Reshaping a nanobody against a bacterial VapC toxin

The target is a bacterial PIN domain ribonuclease of the VapC toxin family: MILLDTHVLVWWAGGDIQKLSEQASRALAAAQDDGRIYVSAISAWEIAALVARGRIGLALEPQAWLDEVGRSKAVEFVPLDNSIAVQSTRLPGDFHKDPADRFIVATSRHIGVPVVTADDKILHYEHVRTIW

The starting binder is a nanobody (VHH): EVQLLESGGGLVQPGGSLRLSCAASGRPISGYNMAWFRQAPGKERELVSEISHLGTIKYADSVKGRFTISRDNSKNTLYLQMNSLKPEDTAVYYCNAARLESGGRVHYWGQGTLVTVSS

The site is mostly helical, spanning target residues Trp12 to Gln32 and a second patch around Trp65. The nanobody's CDR2 loop meets target Trp12, Ala13, Gly14, Asp16, Trp65 and Val69, while CDR3 lies along the stretch from Ile17 to Asp33. Residues are numbered sequentially along each chain, without an antibody numbering scheme.

All structures and binding effects here are computed, and none has been measured. Each variant is built on, and compared with, the best design so far.

1. Q: Binder Gly104, in CDR3, has no steady contact with the target. What does G104N do? A: The swap is predicted to destabilize the complex greatly, and no reliable pose emerges. Lost contacts cannot explain this. The loop may need a backbone shape that glycine adopts most easily.

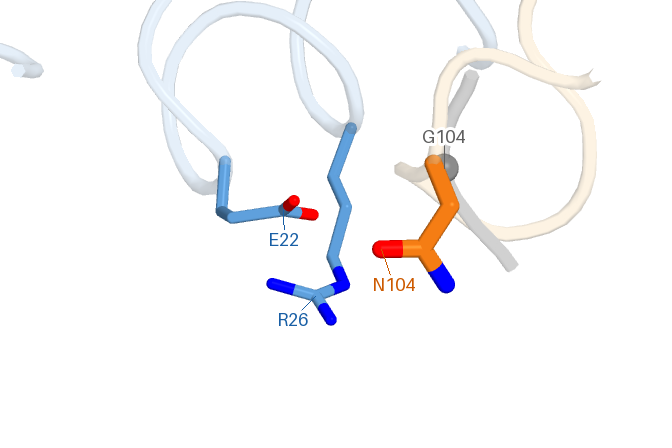
G104N laid onto the earlier design's pose near target Glu22 and Arg26, with the old side chain gray, the new one orange and target residues blue. The close-ups each come from a single predicted structure, whose polar contacts are dashed; the discussion ignores those that don't recur across predictions.

2. Q: Binder Arg105, also in CDR3, packs against target Ile17 and hydrogen bonds to Ser25 and the Leu20 backbone. How does R105T fare? A: Predicted binding is reduced. Threonine keeps the Ile17 contact but makes neither hydrogen bond, probably because it lacks arginine's reach.

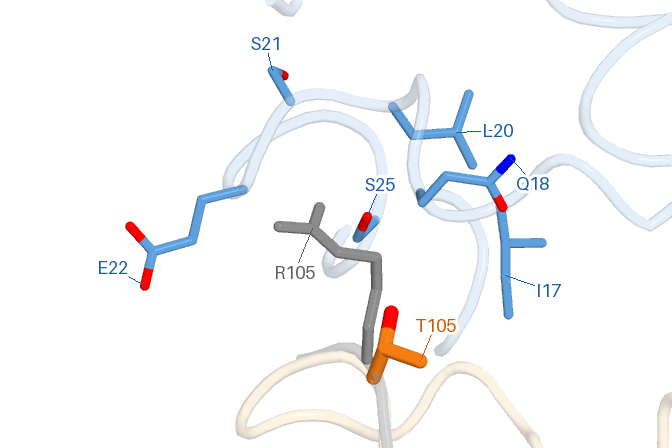
R105T with target Ile17, Leu20, Glu22 and Ser25.

3. Q: Binder Glu101 only grazes target Ala29. What happens with E101F? A: Predicted binding is sharply reduced, and the binder has no convincing placement. Glutamate contributed so little at the interface that the contacts leave this unexplained.

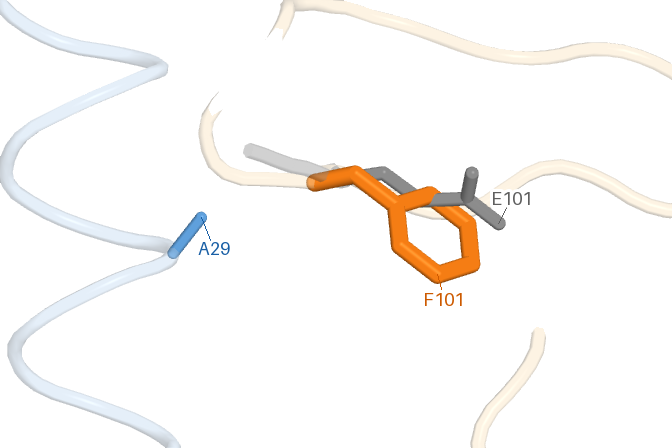
E101F beside target Ala29.

4. Q: Binder Leu100 nestles among target Ile17, Leu20, Ser25, Leu28 and Ala29, and its backbone hydrogen bonds to Gln32. Arg105 holds Ile17, Leu20 and Ser25. What comes of L100K/R105G? A: The pair is predicted to destabilize the complex severely, leaving the pose uncertain. Lysine would bring a charge into a largely nonpolar pocket, and glycine removes arginine's side chain altogether. Either or both could be responsible.

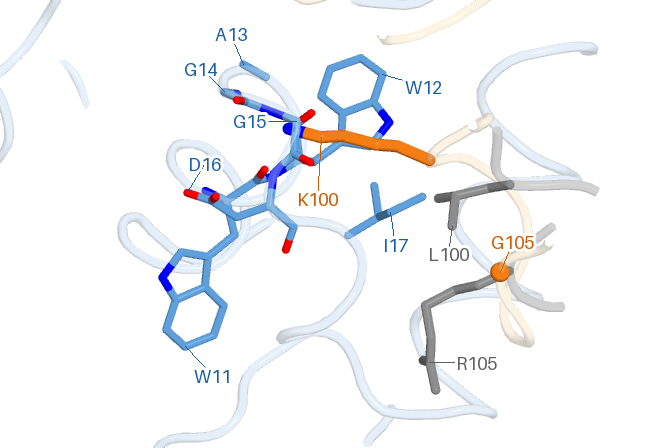
L100K/R105G laid onto the earlier design's pose, with target residues Trp11 through Ile17.

5. Q: Binder Thr56, in CDR2, hydrogen bonds to the target's Ala13 backbone and touches Trp65, while Glu101 brushes Ala29. What is the effect of T56L/E101Y? A: Predicted binding is greatly improved, and this becomes the best design so far. Leu56 gives up the hydrogen bond and packs against Ala13, Trp65 and Glu68, while Tyr101 still only skims Ala29. Binder Arg99 loses a salt bridge to target Asp33, and Leu100 loses its backbone bond to Gln32. Better nonpolar packing at 56 is a plausible reason for the gain, but neither swap is tested alone.

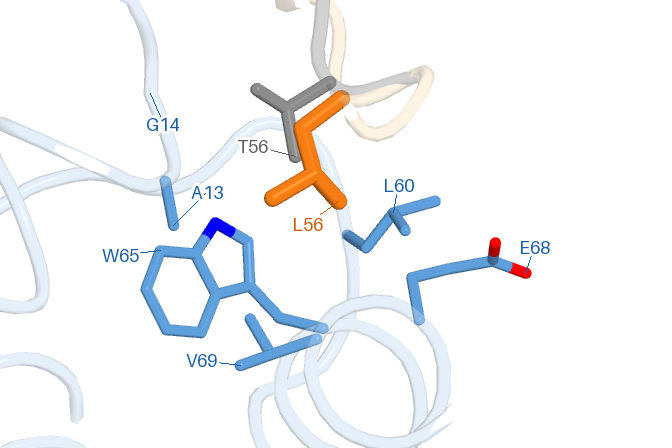
T56L with target Ala13, Trp65 and Glu68.

6. Q: Binder Asn33, in CDR1, rests against target Gly15. What does N33Y change? A: Predicted binding is essentially unchanged, so Asn33 stays. Tyrosine keeps Gly15, reaches Ile17 and hydrogen bonds to the Trp12 backbone, but binder Leu54 loses touch with target Val69. The gains and the loss may cancel.

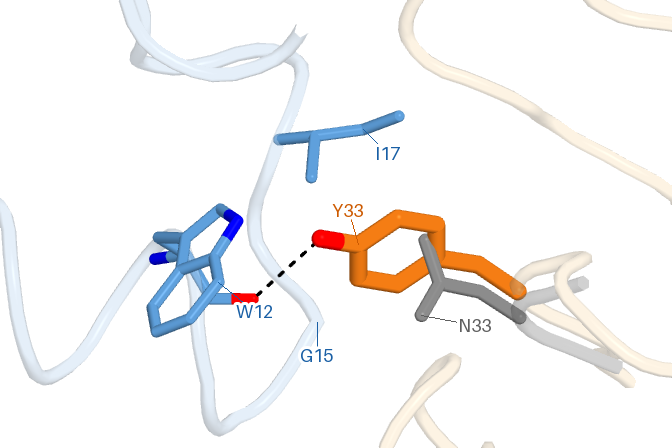
N33Y with target Trp12, Gly15 and Ile17.

7. Q: Binder Leu56 lies against target Ala13, Trp65 and Glu68. How does its isomer compare in L56I? A: This swap is predicted to destabilize the complex substantially. Isoleucine retains Ala13 and Trp65 but misses Glu68. One lost contact seems small for such a drop, so branching next to the backbone may also fit poorly here.

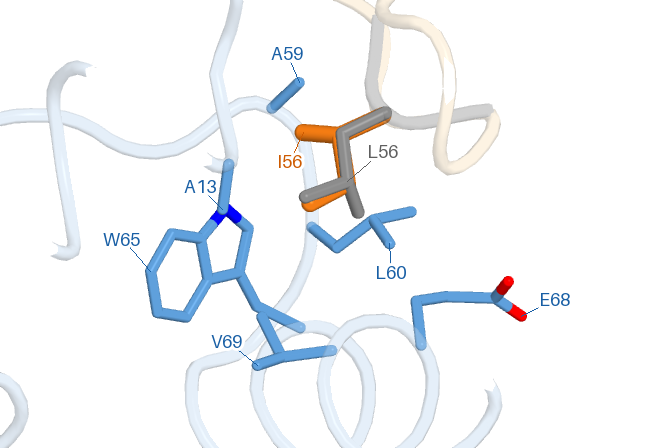
L56I with target Ala13, Trp65 and Glu68.

8. Q: Binder Ser52, in CDR2, hydrogen bonds to the target's Ala13 backbone and sits against Gly14. What follows from S52Y? A: Predicted binding is heavily reduced, with no dependable pose. Serine lies close to the target's main chain, where an aromatic ring probably has no room.

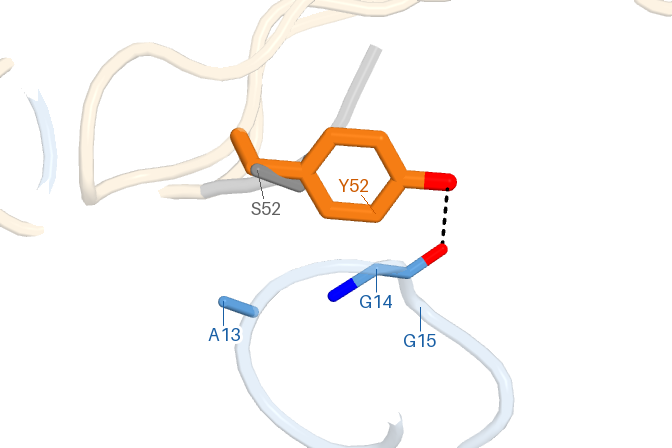
S52Y with target Ala13, Gly14 and Gly15.

9. Q: Binder Ser52 engages target Ala13 and Gly14, and Leu56 touches Ala13, Trp65 and Glu68. What about S52G/L56M? A: Together they are predicted to destabilize the complex strongly. Gly52 makes only glancing contact, and the binder shifts. Met56 now meets target Val10, Ala13, Gly14, Ile47, Ile56, Leu58 and Trp65, and the CDR2 backbone forms new hydrogen bonds to target Gly57, Ala59 and Trp65. Meanwhile, binder Leu100 pulls away from target Leu20, Leu28 and Ala29. The new contacts apparently cannot make up for the lost serine bond and loosened CDR3.

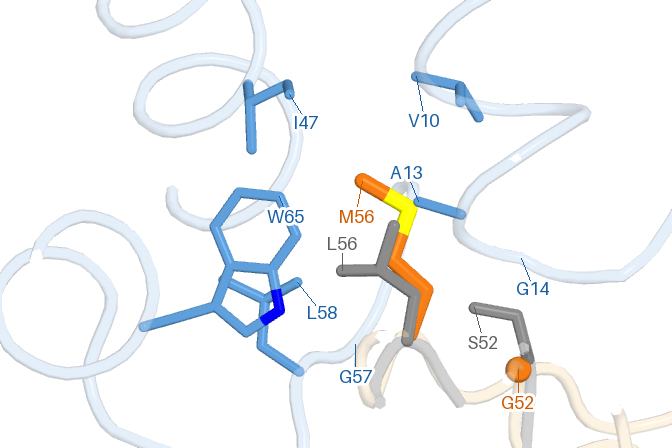
S52G/L56M, with the old binder laid onto the new pose, near target Val10, Ala13, Ile47, Leu58 and Trp65.

10. Q: Starting again from binder Leu56 against target Ala13, Trp65 and Glu68, what does L56M do alone? A: Predicted binding is about the same, and leucine is kept. Methionine holds Trp65 and Glu68, though not Ala13, and seems an adequate nonpolar substitute. This points to S52G, alone or in combination, as the cause of the previous drop.

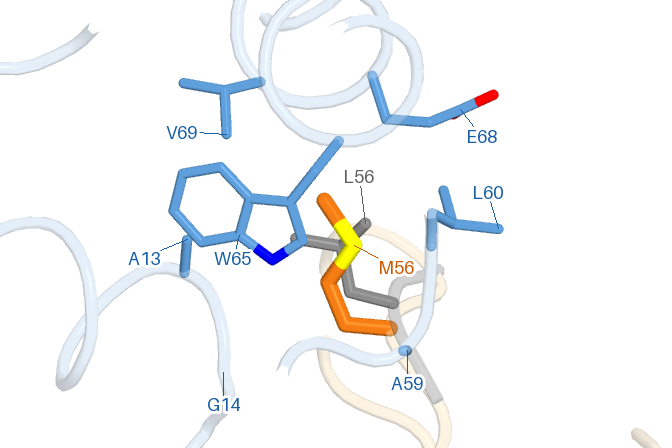
L56M with target Ala13, Trp65 and Glu68.

11. Q: In the best design so far, binder His53 packs against target Trp12, and Lys58 forms a salt bridge with Asp16. How does H53F/K58Y turn out? A: Predicted binding is much reduced. Phe53 still touches Trp12, but Tyr58 finds no lasting partner. Binder Leu56 also slips off target Glu68, and Leu100 off Leu20. Leaving Asp16 without a positive partner is a likely cost, although the two swaps cannot be separated.

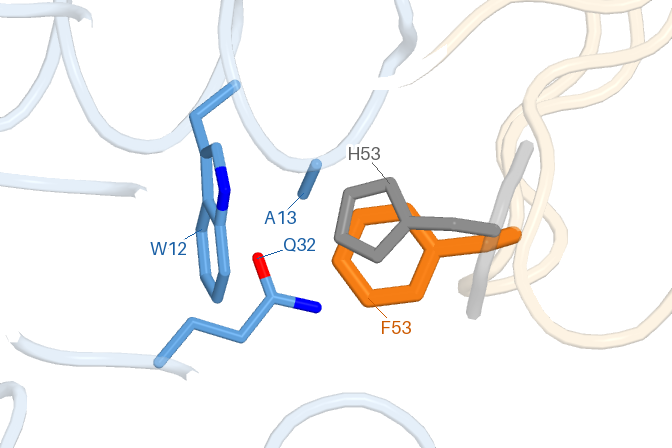
H53F with target Trp12, Ala13 and Gln32.

12. Q: Binder Leu100 occupies the pocket formed by target Ile17, Leu20, Ser25, Leu28 and Ala29. What is the result of L100F? A: The swap is predicted to destabilize the complex markedly, and no trustworthy pose remains. Phenylalanine is nonpolar too, so the pocket probably selects for size and shape as well.

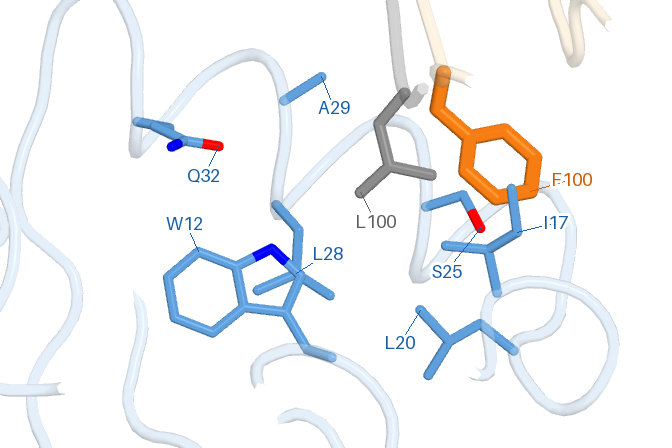
L100F with target Ile17, Leu20, Ser25, Leu28 and Ala29.

13. Q: Binder Leu56 contacts target Ala13, Trp65 and Glu68. How does L56F fare? A: It is predicted to stabilize the complex and becomes the best design so far. Phenylalanine keeps those contacts and adds Ala59, Leu60 and Val69. Its flat ring likely covers more of this broad, mostly nonpolar patch than leucine can.

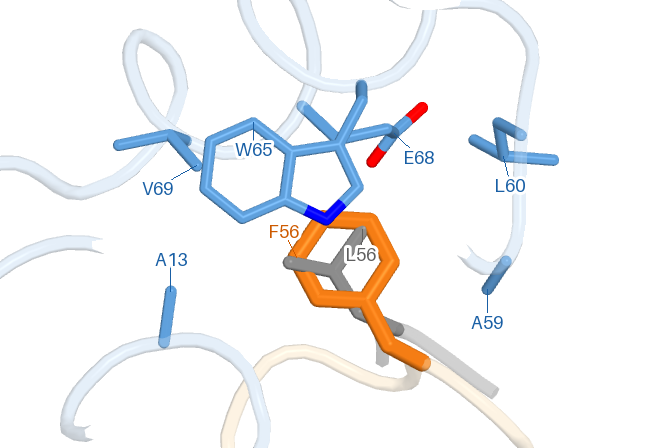
L56F with target Ala13, Ala59, Leu60, Trp65, Glu68 and Val69.

14. Q: Binder Glu50, in CDR2, touches target Gly15 and sits near the likewise negative Asp16. What does E50R do? A: Predicted binding is improved, making this the best design so far. Arginine stays against Gly15, hydrogen bonds to its backbone and forms a salt bridge with Asp16, which binder Lys58 gives up. The benefit probably comes from removing the repulsion and adding the hydrogen bond.

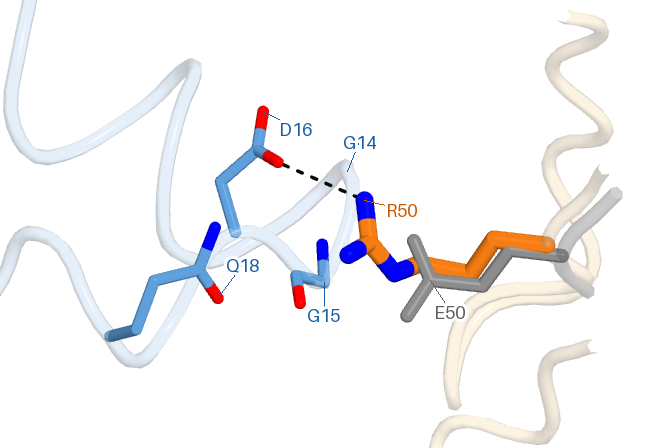
E50R with target Gly14, Gly15, Asp16 and Gln18.

15. Q: Binder Phe56 covers the target patch around Trp65. Arg105 packs against Ile17, bonds to the Leu20 backbone and now pairs with Glu22. What happens with F56S/R105L? A: Predicted binding is drastically reduced, and the pose becomes unreliable. Serine is probably too small to cover the patch, and leucine cannot make arginine's polar contacts. How the loss divides between them is unknown.

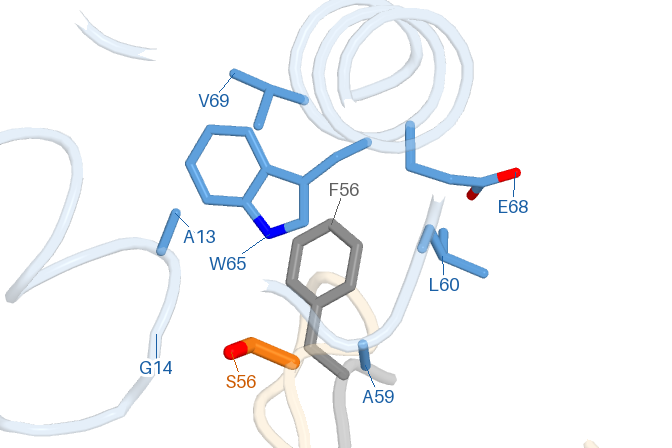
F56S with target Ala13, Leu60, Trp65, Glu68 and Val69.

The best design overall is variant 14, which carries E50R/T56F/E101Y relative to the start. Its predicted binding is greatly improved, and its interface is modelled with confidence.

Its sequence is: EVQLLESGGGLVQPGGSLRLSCAASGRPISGYNMAWFRQAPGKERELVSRISHLGFIKYADSVKGRFTISRDNSKNTLYLQMNSLKPEDTAVYYCNAARLYSGGRVHYWGQGTLVTVSS

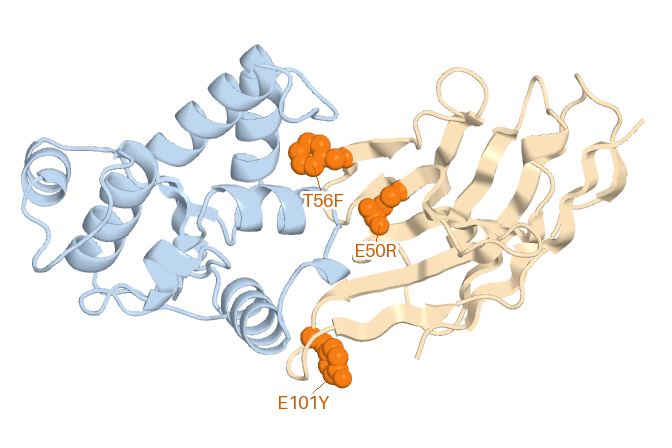
The final complex, with the target pale blue, the binder pale orange and the side chains that differ from the start as orange spheres.

So what does this target want? The predictions favor two nonpolar anchors with different shapes. Binder position 56 does best with phenylalanine spread over the target's Trp65 patch. Leucine and methionine come next, and isoleucine does poorly. Position 100 favors leucine in the pocket lined by target Ile17, Leu20 and Leu28, where phenylalanine appears not to fit.

Around these anchors, the predictions favor arginine at binder position 50, facing target Asp16, and at 105, reaching Leu20 and Glu22. Position 52 suits a small hydrogen bond donor, serine, against the target's Ala13 backbone. Binder His53 and Leu54 complete the packing on target Trp12, though neither is varied alone. Tyr101 is carried along without a demonstrated role.

The predictions argue against a negative charge beside target Asp16, bulk or glycine at binder position 52, a short side chain at 105, and the swaps E101F and G104N. Extra contacts are worth little in these models when they come at the expense of the existing grip.